The target is a DUF1801 domain-containing protein from Gammaproteobacteria.

Target sequence: MSNNRINSLLEDIRHQSEERYALVQALREMIASAGDDVTEEVKYGGFLFSSQRDFAGVFSYTRHVSVELSEGARLDDPHNVLEGGGKHRRHIKLQSLADIEQKQVGEYVRAAYRHQS

Starting minibinder sequence: QEAKLKKRLDELRKKAEVVTPENLESLLKQLAEAAQAYADFSKDEANAYKGLGEKKLEKEYKEKSNAGEQILEAIFIGPKPDVDEVIKLLKEIQ

Computed backbone of the complex, before any changes:
Amino acid sequence: MSNNRINSLLEDIRHQSEERYALVQALREMIASAGDDVTEEVKYGGFLFSSQRDFAGVFSYTRHVSVELSEGARLDDPHNVLEGGGKHRRHIKLQSLADIEQKQVGEYVRAAYRHQS
Amino acid sequence: QEAKLKKRLDELRKKAEVVTPENLESLLKQLAEAAQAYADFSKDEANAYKGLGEKKLEKEYKEKSNAGEQILEAIFIGPKPDVDEVIKLLKEIQ
């Protein structure tokens, strides 16, 4: 059931934008690689990732893709890329594959994974 | 464009007040999309007013952007979505 929902959301994104689809796929692979115990599910129109608890998500919006960090407020932000005004949640906005490296997304994803472990 | 975003959020508030378990997932998806759009628009407005030296309006739109972000947090943070908190936050937007 979860794989059907994942594939369905991916196809919806692909029909809207090949560029955002490629970006979503790269981010899903990066986040899933944070640990062997990472699981993924679709909820609320996005891809949610957990191990001990939810730690990250990937959301495709009309003009950007967002990497959501469930406890992002507790993370250091040495590159000033975290956005959001909530008590816990932060996100990183991406418009292209180049943003993954330019905004150091992998660093934040790995930190988020370690924080919830 | 602000008025359209607020109207959409108010329509979703009304649906949330009568939400059923069957419709909850779809409603929360629509709320997440609308709240993100409102937060993004509001942040763009705050940045525009910052560039104009309009500190009062910059602060106002930063607060609006934060209100959208709080709705997103109420949906995603915790063991389950806090629909009552979402409704409360939506009412505070107008």

All structures and binding outcomes described here are computational predictions, and none has been measured.

## Candidate 1: positions 43 and 76

The mutant with arginine in place of the binder's Lys43 and tyrosine in place of Phe76 is classed by prediction as affinity-reducing. In the starting design, Lys43 on helix 2 forms a salt bridge with target Glu83, while Phe76 on helix 3 lies against target Tyr44, Phe59 and Arg89. The candidate cannot be placed reliably on the target. Burying a hydroxyl may be costly, but either edit could be responsible. The starting design remains the incumbent, the best so far.

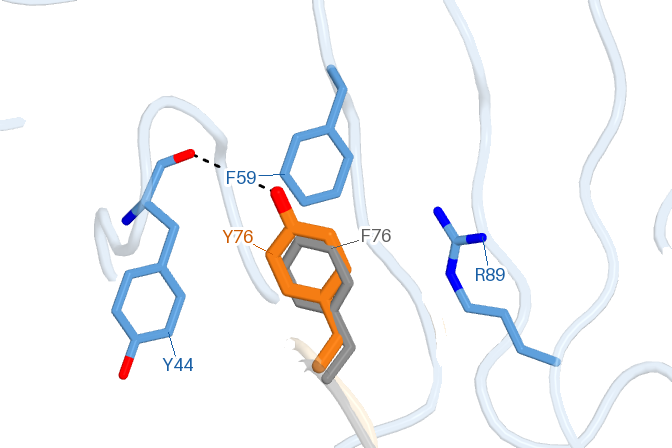
Tyrosine in place of Phe76, with the old side chain gray, the new one orange, and target Tyr44, Phe59 and Arg89 blue. Only one of the repeated predictions is pictured each time, with dashes for its possible hydrogen bonds; the text counts only contacts that most of the models share.

## Candidate 2: positions 40 and 43

With serine in place of Asp40 and glutamate in place of Lys43, predicted binding remains comparable. Ser40 gives up a salt bridge to target Lys93, and Glu43, one helical turn away, takes it over, although close to the negative target Glu83. One carboxylate plausibly stands in for the other. Neither edit is kept.

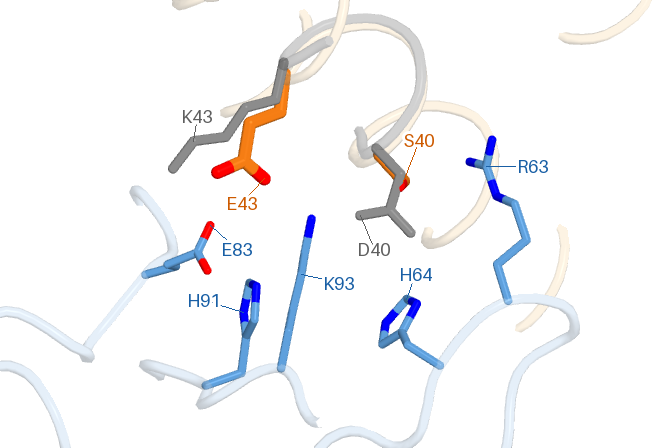
Glutamate in place of Lys43 and serine in place of Asp40, with target Arg63, His64, Glu83, His91 and Lys93.

## Candidate 3: positions 72 and 76

If we introduce glutamate in place of Leu72 and glycine in place of Phe76, we see much looser predicted binding. Leu72 only grazes target Arg89, whereas Phe76 supplies aromatic packing. No dependable complex emerges, perhaps because glycine removes the ring and destabilizes helix 3, though the new charge may contribute. The incumbent stands.

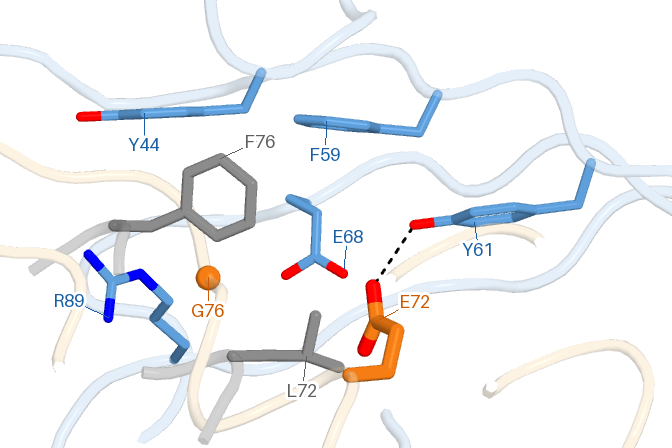
Glycine in place of Phe76 and glutamate in place of Leu72, with target Tyr44, Phe59, Tyr61, Glu68 and Arg89.

## Candidate 4: positions 28 and 81

With glycine in place of Leu28 and isoleucine in place of Pro81, modelled binding stays put. Both original residues rest on target Tyr44, from helix 2 and a loop respectively. Gly28 hardly reaches that ring, but Ile81 preserves its contact, and new interactions of binder Glu25 and Pro79 with target Lys43 may compensate. The edits are set aside.

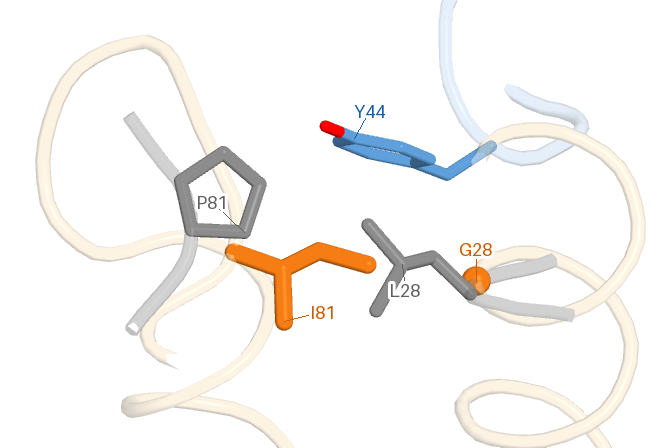
Isoleucine in place of Pro81 and glycine in place of Leu28, with target Tyr44.

## Candidate 5: positions 28 and 69

For the variant with methionine in place of Leu28 and aspartate in place of Glu69, predicted affinity increases greatly. Met28 continues to cover target Tyr44. On helix 3, Asp69 trades a salt bridge with target Arg89 for packing and a backbone hydrogen bond at target Gly85, while binder Glu73 now engages that arginine. The shorter acid may better fit this glycine-rich loop, whose backbone is unusually accessible, although methionine's share cannot be separated. Both edits enter the incumbent.

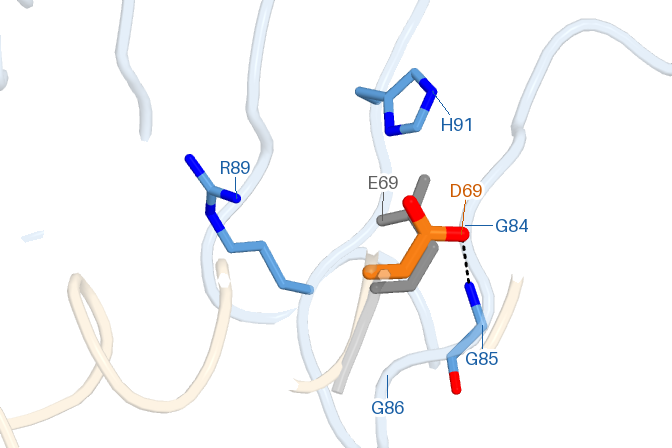
Aspartate in place of Glu69, with target Gly84, Gly85, Gly86, Arg89 and His91.

## Candidate 6: positions 36 and 69

The mutant with methionine in place of Gln36 and leucine in place of Asp69 is predicted to be strongly affinity-reducing. Met36, on helix 2, retains contact with target Tyr61 and adds His64. Leu69 touches target Gly84 and His91, but its side chain cannot hydrogen-bond to Gly85, and binder Glu73 loses its bond to the target's Arg89 backbone. Nonpolar contact seems a poor substitute here, and neither edit is retained.

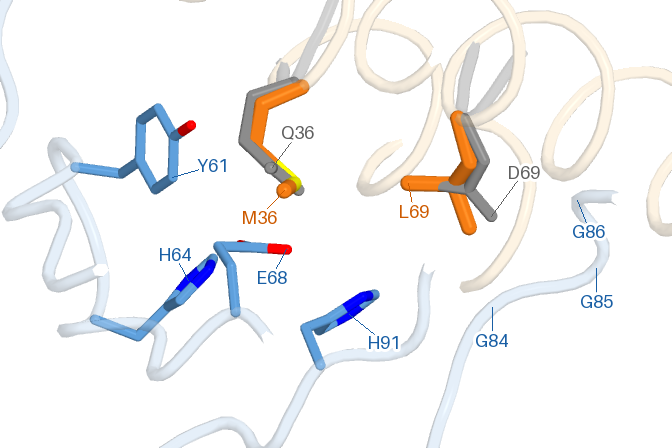
Leucine in place of Asp69 and methionine in place of Gln36, with target Tyr61, His64, Gly84, Gly85 and His91.

## Candidate 7: positions 28 and 73

With leucine in place of Met28 and aspartate in place of Glu73, predicted binding deteriorates sharply. Leu28 still meets target Tyr44. Asp73, on helix 3, keeps the hydrogen bonds to the backbone of target Lys87, His88 and Arg89, but no longer packs against the first two. Shorter reach, the loss of methionine or both may be to blame. The incumbent is unchanged.

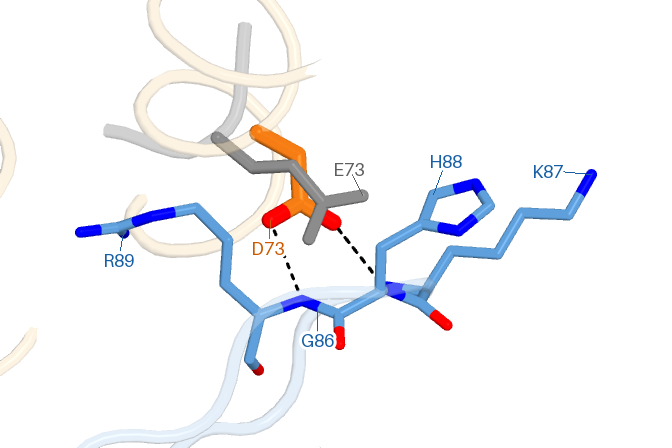
Aspartate in place of Glu73, with target Gly86, Lys87, His88 and Arg89.

## Candidate 8: positions 33 and 72

If we introduce phenylalanine in place of Glu33 and isoleucine in place of Leu72, we see tighter predicted binding. Glu33, on helix 2, has no lasting partner, whereas Phe33 settles against target Gly45 and Tyr61, a surface suited to an aromatic ring. Ile72, like leucine, only brushes target Arg89. Binder Gln70 and Pro79 also gain hydrogen bonds to target Gly85 and Lys43, respectively. The ring is a plausible cause, though it is not tested alone. Both edits are carried forward.

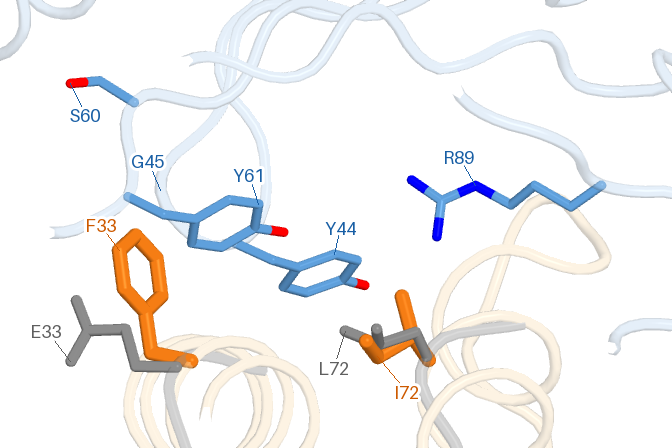
Phenylalanine in place of Glu33 and isoleucine in place of Leu72, with target Tyr44, Gly45, Ser60, Tyr61 and Arg89.

## Candidate 9: positions 25 and 69

With aspartate in place of Glu25 and glutamate in place of Asp69, computed binding goes down steeply. Glu25, on helix 2, pairs with target Arg5 and leans on Tyr44, but Asp25 scarcely reaches either. Glu69 loses the hydrogen bond to target Gly85. Since both edits conserve charge, side-chain length appears to matter at one or both sites. The incumbent holds.

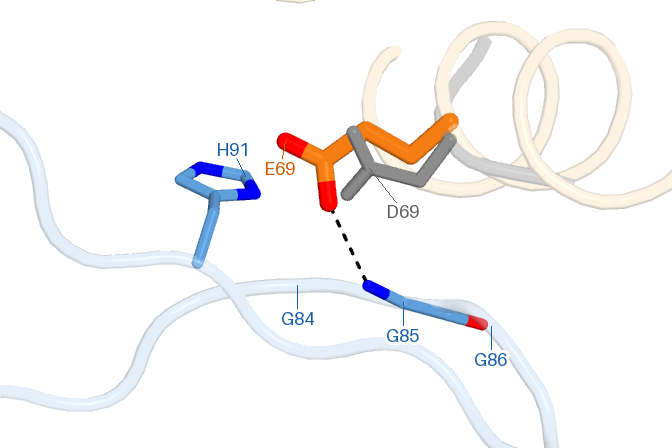
Glutamate in place of Asp69, with target Gly84, Gly85, Gly86 and His91.

## Candidate 10: positions 69 and 73

For the variant with histidine in place of Asp69 and aspartate in place of Glu73, predicted affinity decreases greatly. Both new residues preserve their hydrogen bonds to the target loop, and His69 also touches target His91. Asp73 shifts its packing from target Lys87 to His88, and binder Gln70 loses its bond to target Gly85. These modest changes do not fully explain so large a decline. Both edits are dropped.

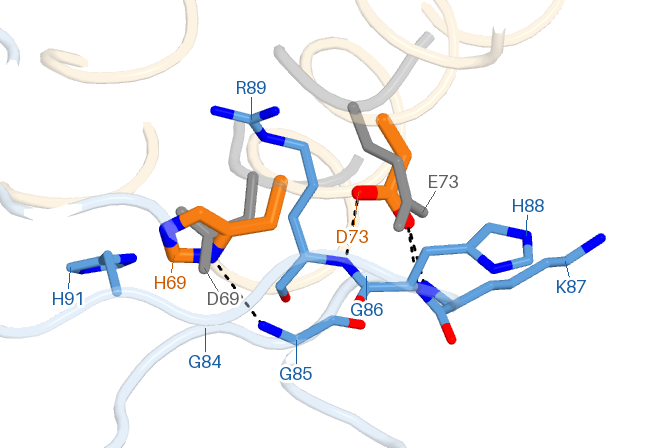
Aspartate in place of Glu73 and histidine in place of Asp69, with target Gly84 through Arg89 and His91.

## Candidate 11: positions 28 and 73

The mutant with alanine in place of Met28 and tyrosine in place of Glu73 is computed to be strongly affinity-reducing. Its position on the target is uncertain. Alanine presumably offers target Tyr44 less surface, and a bulky tyrosine is unlikely to reproduce glutamate's bonds to the backbone of target Lys87 through Arg89. The incumbent is retained.

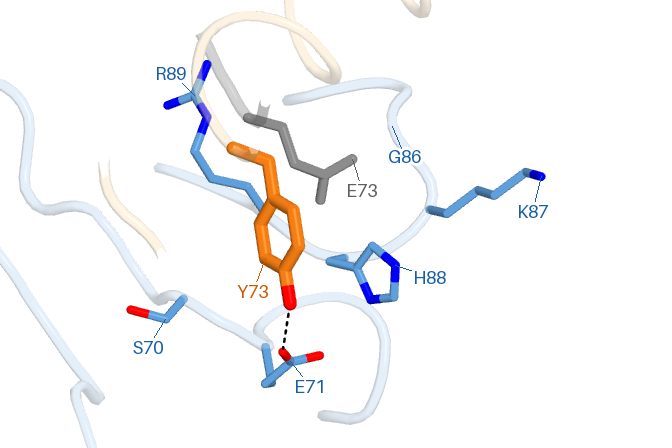
Tyrosine in place of Glu73, with target Ser70, Glu71 and Gly86 through Arg89.

## Candidate 12: positions 29 and 43

With glutamate in place of Lys29 and threonine in place of Lys43, predicted binding remains comparable. Glu29, on helix 2, lies against target Tyr44 and Gly45 as lysine does, suggesting that the aliphatic stem matters more than the charge. Thr43 forfeits the salt bridge to target Glu83, which therefore seems dispensable. Neither edit is adopted.

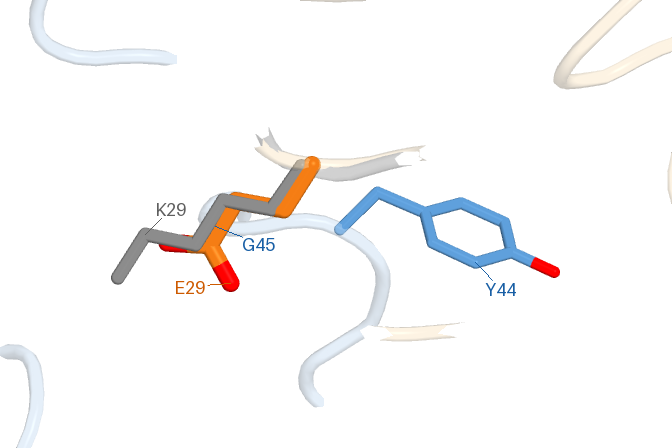
Glutamate in place of Lys29, with target Tyr44 and Gly45.

## Candidate 13: positions 25 and 33

If we introduce lysine in place of Glu25 and tyrosine in place of Phe33, we see looser predicted binding. Tyr33 keeps the ring's contacts and adds a hydrogen bond to the backbone of target Gly45. Lys25, however, leaves target Tyr44 and puts a positive charge beside Arg5, where repulsion probably outweighs any gain. The incumbent stays.

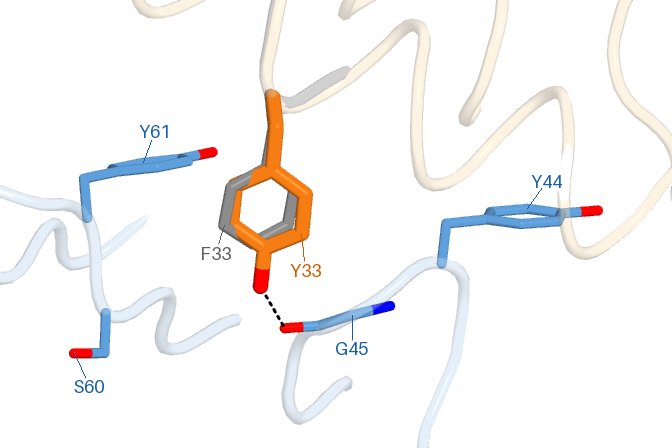
Tyrosine in place of Phe33, with target Tyr44, Gly45, Ser60 and Tyr61.

## Candidate 14: positions 25 and 73

With tryptophan in place of Glu25 and serine in place of Glu73, expected binding goes down sharply. No trustworthy arrangement of the complex is found. The edits remove both the acid that pairs with target Arg5 and the acid that holds target Lys87 through Arg89, plausibly loosening two anchors at once. Neither is kept.

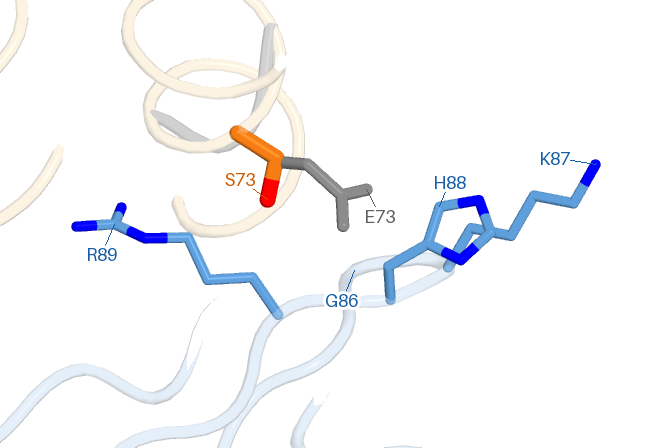
Serine in place of Glu73, laid onto the incumbent's pose, with target Gly86, Lys87, His88 and Arg89.

## Candidate 15: positions 29 and 72

For the variant with valine in place of Lys29 and tryptophan in place of Ile72, predicted affinity decreases greatly. Val29 keeps target Tyr44 but loses Gly45. Trp72 reaches much further than isoleucine, contacting target Phe59, Glu68 and Arg89 and hydrogen-bonding to Tyr61. Yet binder Phe33 parts from target Gly45, and binder Phe76 from target Arg89, so the large indole may disturb the surrounding fit. The incumbent stands.

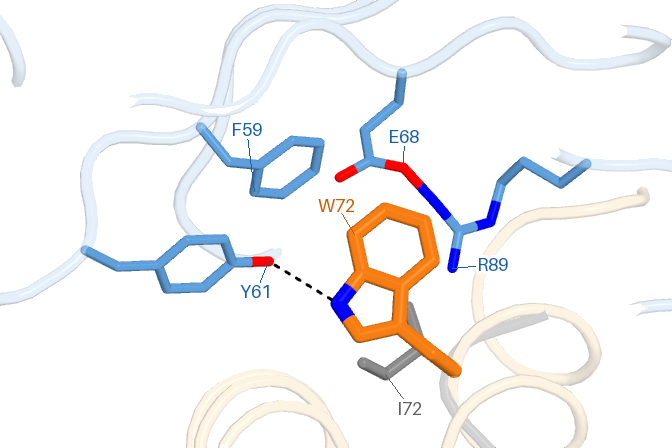
Tryptophan in place of Ile72, with target Phe59, Tyr61, Glu68 and Arg89.

## Candidate 16: positions 32 and 43

The mutant with threonine in place of Ala32 and glutamate in place of Lys43 is predicted to be affinity-enhancing. Ala32, on helix 2, makes no persistent contact, while Thr32 lightly touches target Tyr44, Phe59 and Tyr61. Glu43 again bridges to target Lys93 despite nearby Glu83, but binder Asp40, absent in candidate 2, is now present. The paired acids, better filling by threonine or both may explain the gain. Both edits are kept.

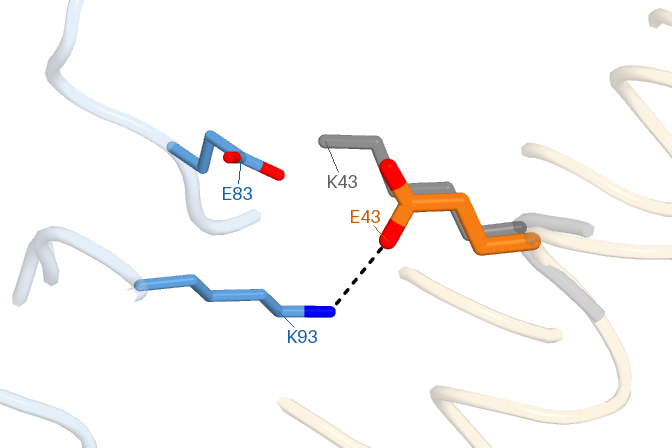
Glutamate in place of Lys43, with target Glu83 and Lys93.

## The final design

Candidate 16 is the best overall, combining Met28, Thr32, Phe33, Glu43, Asp69 and Ile72. It is predicted to bind far better than the starting design, through a confidently modelled interface.

Final sequence: QEAKLKKRLDELRKKAEVVTPENLESLMKQLTFAAQAYADFSEDEANAYKGLGEKKLEKEYKEKSNAGDQIIEAIFIGPKPDVDEVIKLLKEIQ

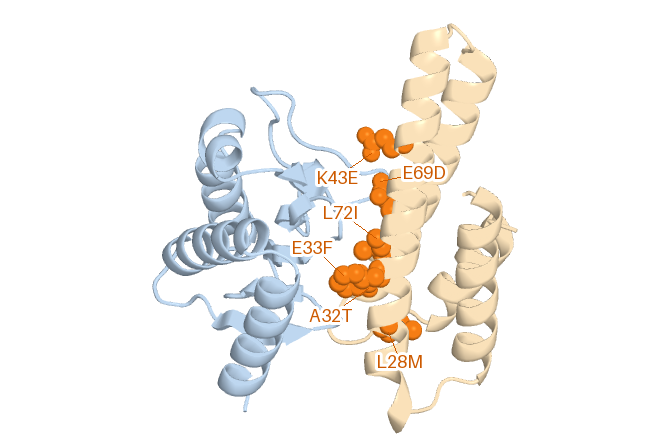
The final complex, with the target pale blue, the binder pale orange and side chains that differ from the start as orange spheres.

## What the predictions favor

Around target Tyr44, Gly45, Phe59 and Tyr61, the predictions favor nonpolar packing, supplied by binder Met28, Phe33, Ile75, Phe76 and Pro81, with help from Lys29. Along the target loop from Gly84 to Arg89, they favor side chains of suitable length that hydrogen-bond to the backbone: a short aspartate at binder position 69 and a longer glutamate at 73, supported by Gln70. Target Arg5 and Lys93 are best met by acids, the former by binder Glu25 and the latter by Asp40 and Glu43.

The predictions disfavor binders that shorten or reverse the acid at 25, replace Asp69 or Glu73, alter Phe76, or put a bulky or acidic residue at 72. Because every candidate carries two edits, these preferences remain inferences, but together they suggest that preserving the fit to the target's loop and aromatic surface matters more than simply adding contacts.